Engineer: The target is Ribonuclease P protein component 1 from a Candidatus Lokiarchaeota archaeon: MKIKPRNIINQKLIGLRVQVLSVHNNLPKWEGLIIDETKNLFIISEKNKKKEIRIPKNGNLFRFYVKNKIIEVNGSLLIGRPEYRIKMKRKY

The starting binder is a nanobody, numbered sequentially along its chain: QVQLVESGGGLVQPGGSLRLSCAASGIISDYYTMGWYRQAPGKQRELVARSYRSGYTKYADSVKGRFTISRDNDKSTVYLQMNSLKPEDTAVYYCNINQWRDDGRPISNSWGQGTQVTVSS

Predicted structure:
């Protein structure tokens, strides 16, 4: 399935390149590869691959780089265990 | 407190294979990682392989292509399949587990007692 802005919360995000920004000022904080995920966190292998960081979904904006598109999502919309989030039906 | 039970070490000829396993009990967090490190005499402990909950894996360059880490989340167990073993793989192999809170703060970093792997003619 193609990743689009409207279905990204239902997608497997492991392996995607992401930029993390503050929700308050949109200033870049971190950039890297999503290597793991919990209900409340992404684990990101930081650029240069020396360090892994644990980033809260809440309070951050996530700019995903998917093929030739950039999809920006408020992390509050990505809260949830990946096994539930991927299978969750959106009411809309 | 986490307890780690390692098995599978031994003496093997060059080119041989061994399979290490490590079972963890007493895990209290929703997020943890497990991995294998090794320490040869006179050297520092080094990462061999690490397995993430997602299925992502990391390997030391020296073992890439020869070793495979795998994880059984239902049993909180990690395995290390070691193929094409070389004398330079001789070391004590340690199982490791790290646990974190749901907010990202660390809980614990625990080590097994180690299992000896010896590769010798």
């Amino acid at each position: 399935m193609k990743i689009k802005p409207r279905n990204i919360i239902n997608q497997k995000l492991i392996g995607l390149r992401v930029q993390v920004l503050s929700v308050h000022n949109n200033l870049p904080k971190w950039e890297g590869l999503i290597i793991d995920e919990t209900k409340n966190l992404f684990i990101i292998s930081e650029k240069n691959k020396k360090k892994e960081i644990r980033i809260p979904k809440n309070g951050n904006l996530f700019r995903f780089y998917v093929k030739n598109k950039i999809i920006e999502v408020n992390g509050s919309l990505l809260i949830g265990r990946p096994e539930y989030r991927i299978k969750m039906k959106r009411k809309y | 407190q986490v307890q780690l039970v390692e098995s599978g070490g031994g003496l093997v000829q060059p080119g041989g294979s061994l399979r290490l396993s490590c079972a963890a009990s007493g895990i209290i967090s929703d997020y943890y990682t497990m991995g294998w490190y090794r320490q040869a005499p006179g050297k520092q402990r080094e990462l061999v392989a690490r397995s993430y909950r997602s299925g992502y894996t990391k390997y030391a360059d020296s073992v890439k292509g020869r070793f495979t880490i795998s994880r059984d989340n239902d049993k909180s167990t990690v395995y290390l399949q070691m193929n094409s073993l070389k004398p330079e793989d001789t070391a004590v192999y340690y199982c490791n587990i790290n646990q974190w809170r749901d907010d990202g703060r660390p809980i614990s970093n625990s080590w097994g007692q180690g299992t000896q792997v010896t590769v010798s003619s």

Where does it sit?

Analyst: It lies across target strands that carry hydrophobic I35 and I43, acidic D36 and E52, and basic R54, and it extends to the target's R81 and E83. All structures and binding effects here are computed, not measured.

Engineer: Each variant is built on the best design so far and compared with it. What does Y52F in CDR2 do?

Analyst: It scores below the start. Phenylalanine still rests against target I35, D36 and E52, but lacks the hydroxyl that hydrogen-bonds to E52, which probably explains the drop.

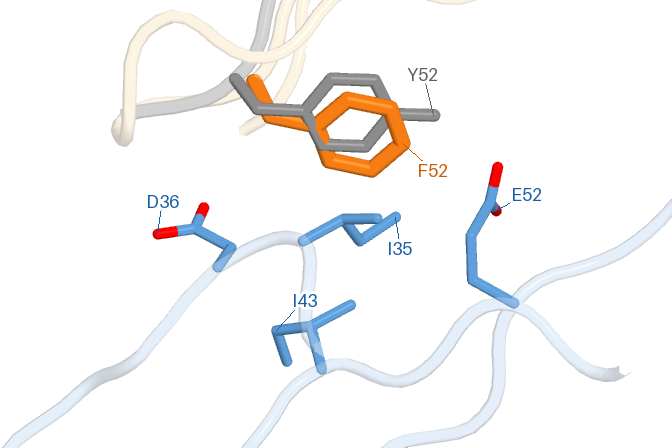
Y52F beside target I35, D36, I43 and E52, with the old side chain gray, the new one orange and target residues blue. These views use one predicted model apiece and draw its polar contacts as dashes; the discussion ignores those that don't recur across predictions.

Engineer: And Y52G?

Analyst: That variant is far inferior by the score, and has no reliable predicted pose. Glycine removes the ring as well as the hydroxyl, suggesting that the ring's packing matters too.

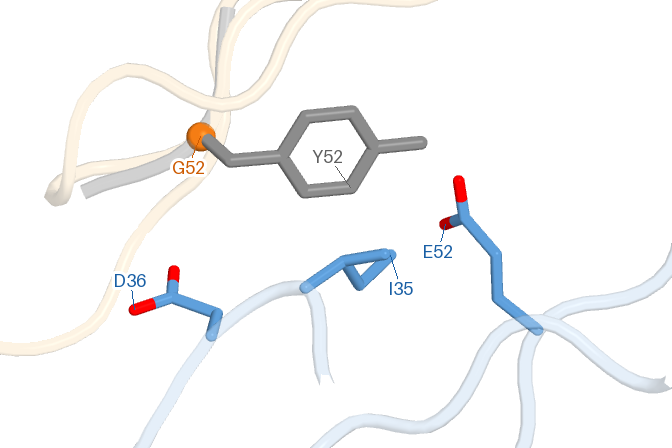
Y52G with target I35, D36 and E52.

Engineer: What about Y56W, also in CDR2?

Analyst: The modelled interaction gets stronger, making this the best design so far. Tyrosine touches only target I35, while tryptophan also reaches I14, G15 and L33. The larger ring plausibly covers more of this nonpolar patch.

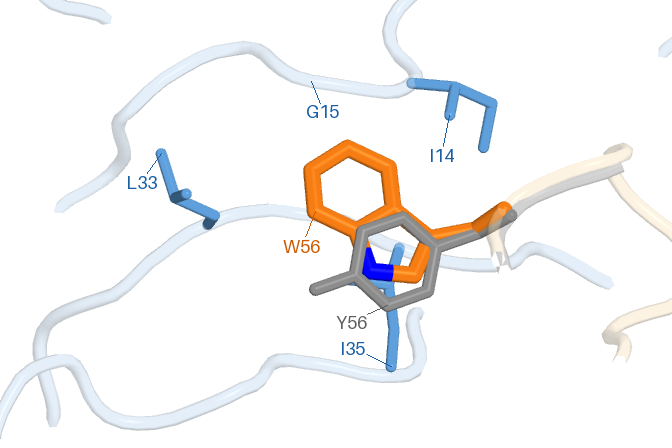
Y56W with target I14, G15, L33 and I35.

Engineer: How do W100E and D102E fare together in CDR3?

Analyst: The calculation favors the pair, and both carry forward. Binder E100 keeps tryptophan's packing against target R54 and adds a salt bridge. Binder D102 hydrogen-bonds to target T38 and N40, whereas the longer E102 engages T38 and K39 and forms a salt bridge with R81. Binder G104 loses its backbone bond to target R54. Pairing acids with arginines likely helps, though neither mutation can be credited alone.

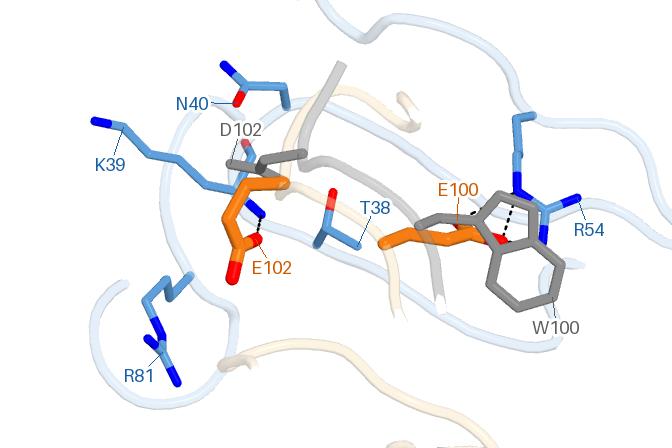
W100E and D102E with target T38, K39, N40, R54 and R81.

Engineer: What happens with Y31N in CDR1?

Analyst: It scores far below the best design so far. Tyrosine hydrogen-bonds to target D36 and lies against D36 and T38, while asparagine only grazes T38. It seems too short to fill that space.

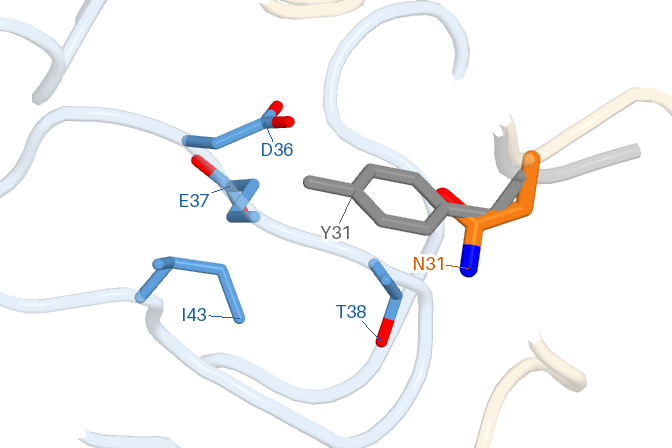
Y31N with target D36, E37, T38 and I43.

Engineer: And S54T in CDR2?

Analyst: The calculation strongly disfavors it. Serine nestles against target I14 and D36, hydrogen-bonding to the backbone of I35 and, through its own backbone, to D36. The threonine variant cannot be placed with confidence, perhaps because there is no room for its extra methyl group.

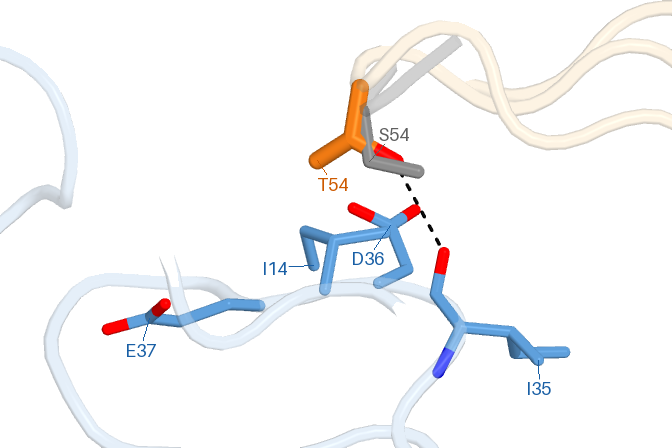
S54T with target I14, I35, D36 and E37.

Engineer: What does D30Y do in CDR1?

Analyst: It is superior by the score and is kept. Aspartate's salt bridge with target R81 goes, but tyrosine lies against both R81 and E83 and hydrogen-bonds to E83. Binder R53 also gains a salt bridge with target E83, while losing a bond to the backbone of E37. Engaging both charged residues may be worth more than the original ion pair.

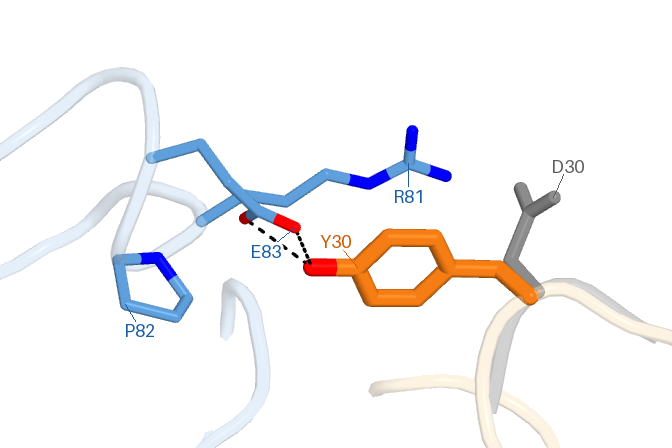
D30Y with target R81, P82 and E83.

Engineer: How about Y30W with W56R?

Analyst: The modelled interaction gets much weaker, and the pose is uncertain. The binder gives up the hydroxyl facing target E83 and puts a charge where its tryptophan meets target L33 and I35. Either could be responsible.

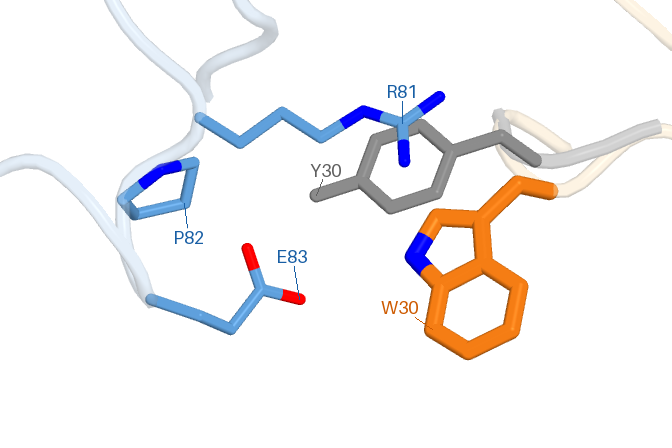
Y30W, with the variant laid onto the earlier design's pose, beside target R81, P82 and E83.

Engineer: And R53S with S54F in CDR2?

Analyst: This pair scores far below the best design so far, with no dependable pose. Serine cannot reproduce binder R53's salt bridge to target E83, and phenylalanine may crowd the spot where threonine also fares poorly. Their effects cannot be separated.

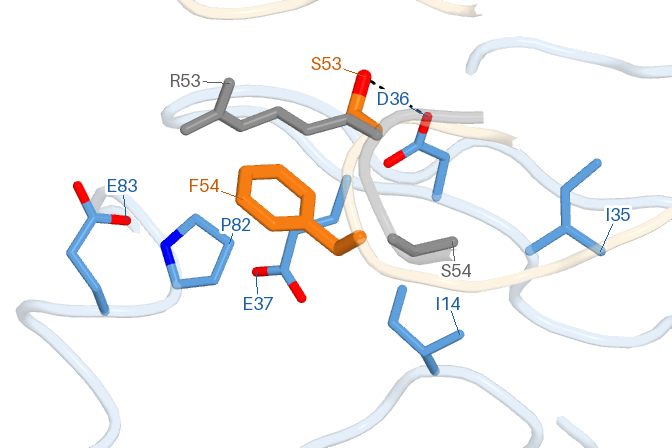
R53S and S54F with target I14, I35, D36, E37, P82 and E83.

Engineer: What comes of Y30L?

Analyst: It is much inferior by the score. Leucine still touches target R81 but loses tyrosine's packing and hydrogen bond with E83, and neighbouring binder Y31 loses its hold on target D36. Hydrophobic bulk alone appears insufficient here.

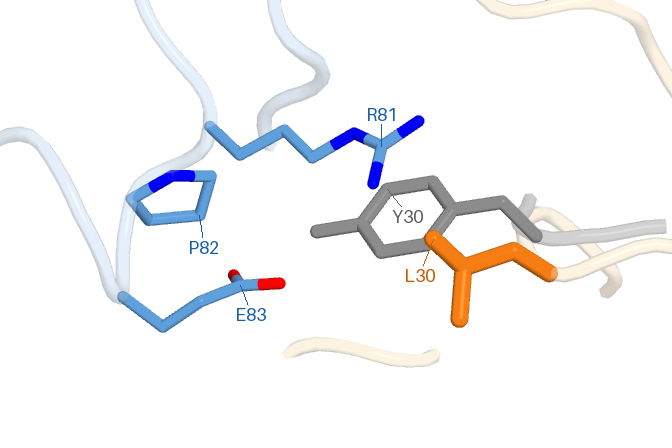
Y30L with target R81, P82 and E83.

Engineer: What about Y31K?

Analyst: It is heavily disfavored by the calculation. Lysine could in principle pair with target D36, but no trustworthy pose emerges. A flexible chain probably cannot replace the ring's fit against target D36, T38 and I43.

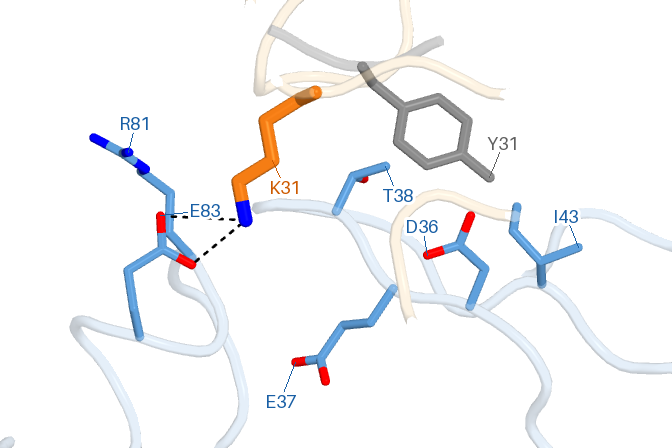
Y31K with target D36, E37, T38, I43, R81 and E83.

Engineer: How does Y30D combined with E100Y do?

Analyst: The modelled interaction weakens sharply. Binder D30 recovers its salt bridge to target R81 but lacks tyrosine's contacts with E83. Binder Y100 leans on target R54 without glutamate's salt bridge, and binder E102 sheds contacts too. Both mutations may contribute.

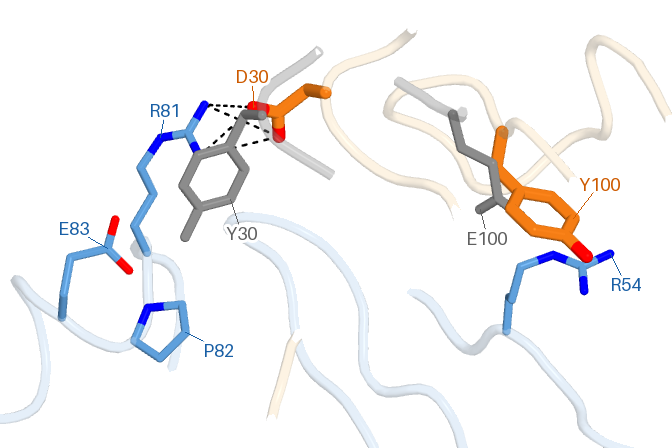
Y30D and E100Y with target R54, R81, P82 and E83.

Engineer: And R53W?

Analyst: It scores far below the best design so far. The backbone hydrogen bond to target D36 survives, but the salt bridge to E83 gives way to packing against P82. That suggests the positive charge is more useful here than a large ring.

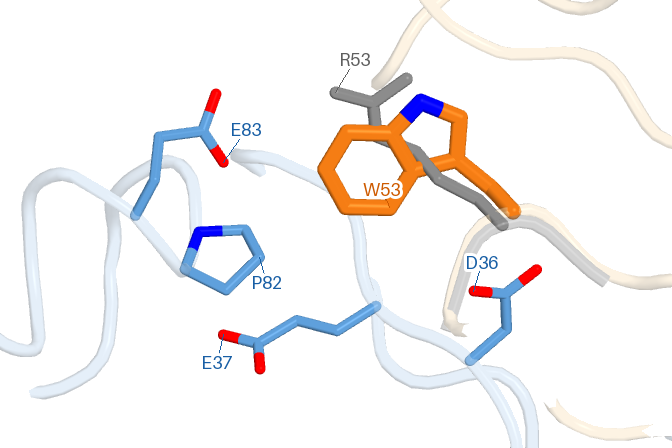
R53W with target D36, E37, P82 and E83.

Engineer: What does D103Y do in CDR3?

Analyst: The variant is far inferior by the score, and its placement is unresolved. Aspartate only brushes target N40 and L41, so the contacts don't explain the loss.

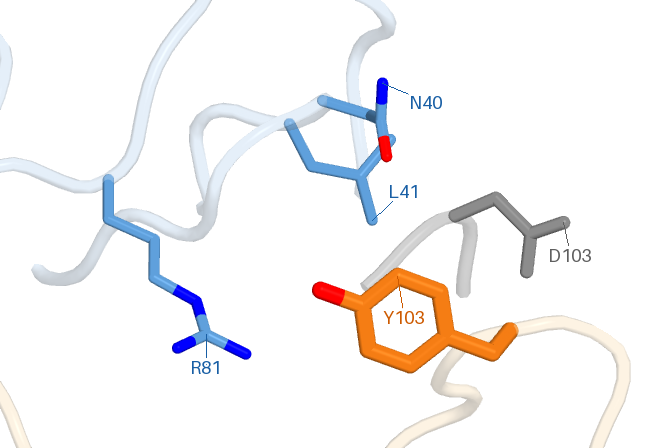
D103Y, with the variant laid onto the earlier design's pose, beside target N40, L41 and R81.

Engineer: And next door, G104Y?

Analyst: The calculation disfavors it by a wide margin. Glycine hardly meets target L41, while tyrosine packs against L41 and P56, so added contact is no guide here. The loop may need glycine's backbone freedom.

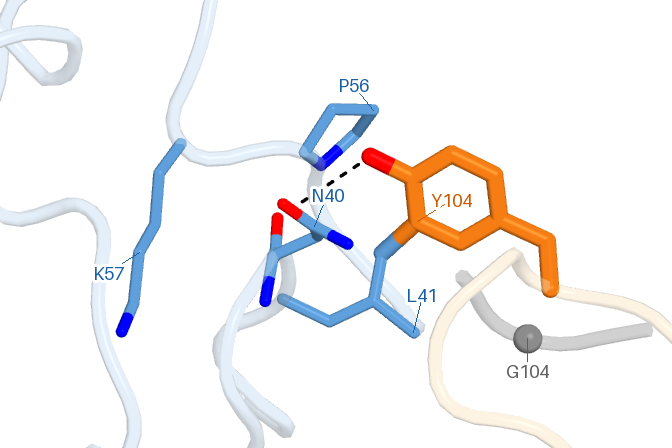
G104Y with target N40, L41, P56 and K57.

Engineer: How does Y31R fare?

Analyst: The modelled interaction gets far weaker. Arginine keeps tyrosine's contact with target T38 and I43 and forms a salt bridge with D36, but brings its charge close to target R54. Binder R53 also loses its backbone bond to target D36. Repulsion may contribute, though the asparagine and lysine results point more broadly to a need for tyrosine's shape and hydroxyl.

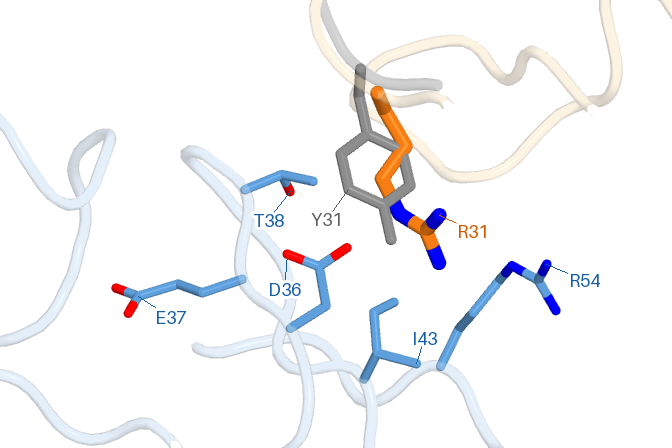
Y31R with target D36, E37, T38, I43 and R54.

Engineer: What about E102W?

Analyst: It scores far below the best design so far and yields no convincing pose. Glutamate fits against target T38, K39 and R81, bonding to the backbone of K39 and pairing with R81. A bulky, neutral ring presumably cannot sustain that network.

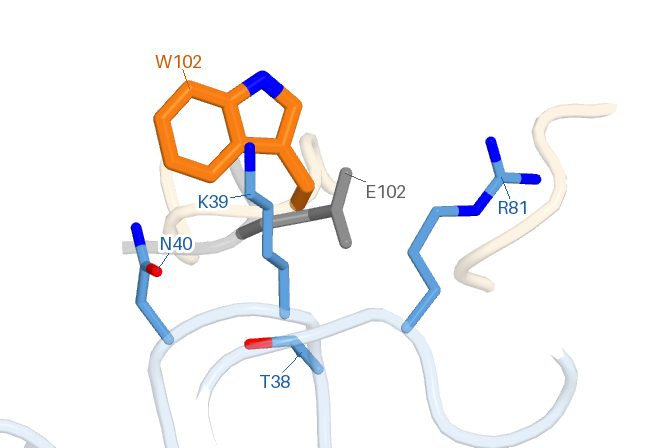
E102W with target T38, K39, N40 and R81.

Engineer: And K58N in CDR2?

Analyst: It is about level by the score, and the lysine stays. In this design lysine only skims target K50 and E52, and asparagine makes no lasting contact, so there seems little to lose.

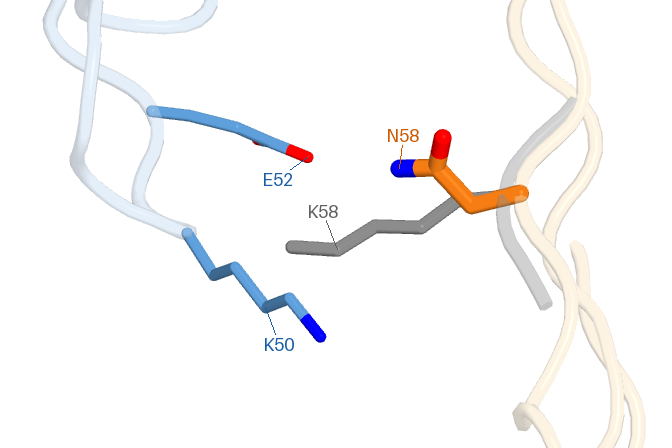
K58N with target K50 and E52.

Engineer: Which design is best overall?

Analyst: The one carrying D30Y, Y56W, W100E and D102E. It scores far above the start and has a confidently predicted interface: QVQLVESGGGLVQPGGSLRLSCAASGIISYYYTMGWYRQAPGKQRELVARSYRSGWTKYADSVKGRFTISRDNDKSTVYLQMNSLKPEDTAVYYCNINQEREDGRPISNSWGQGTQVTVSS

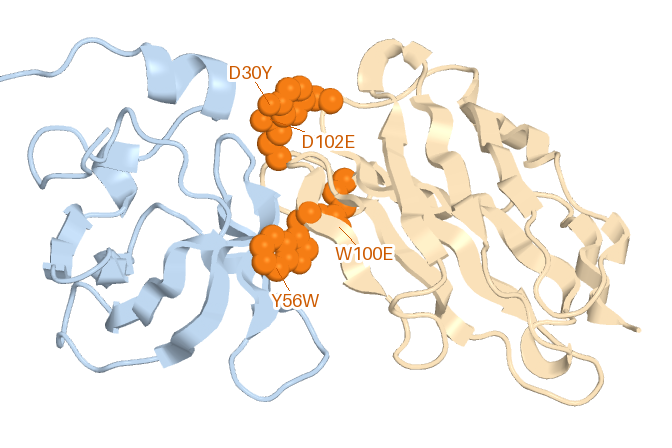
The whole final complex, with the target pale blue, the binder pale orange and side chains that differ from the start as orange spheres.

Engineer: What does this target want from a binder?

Analyst: The predictions favor a core built around target D36: binder tyrosines at 31 and 52 that both pack and hydrogen-bond, and a small serine at 54. Around it, they favor tryptophan at 56 over target L33 and I35, tyrosine at 30 across target R81 and E83, and arginine at 53 paired with target E83. Glutamates at 100 and 102, favored as a pair, face target R54 and R81. Binder position 58 appears to matter little.

They argue against trading those tyrosines for small, aliphatic or charged side chains, enlarging binder S54, removing the charges at 53, 100 or 102, and putting large rings at 103 or 104.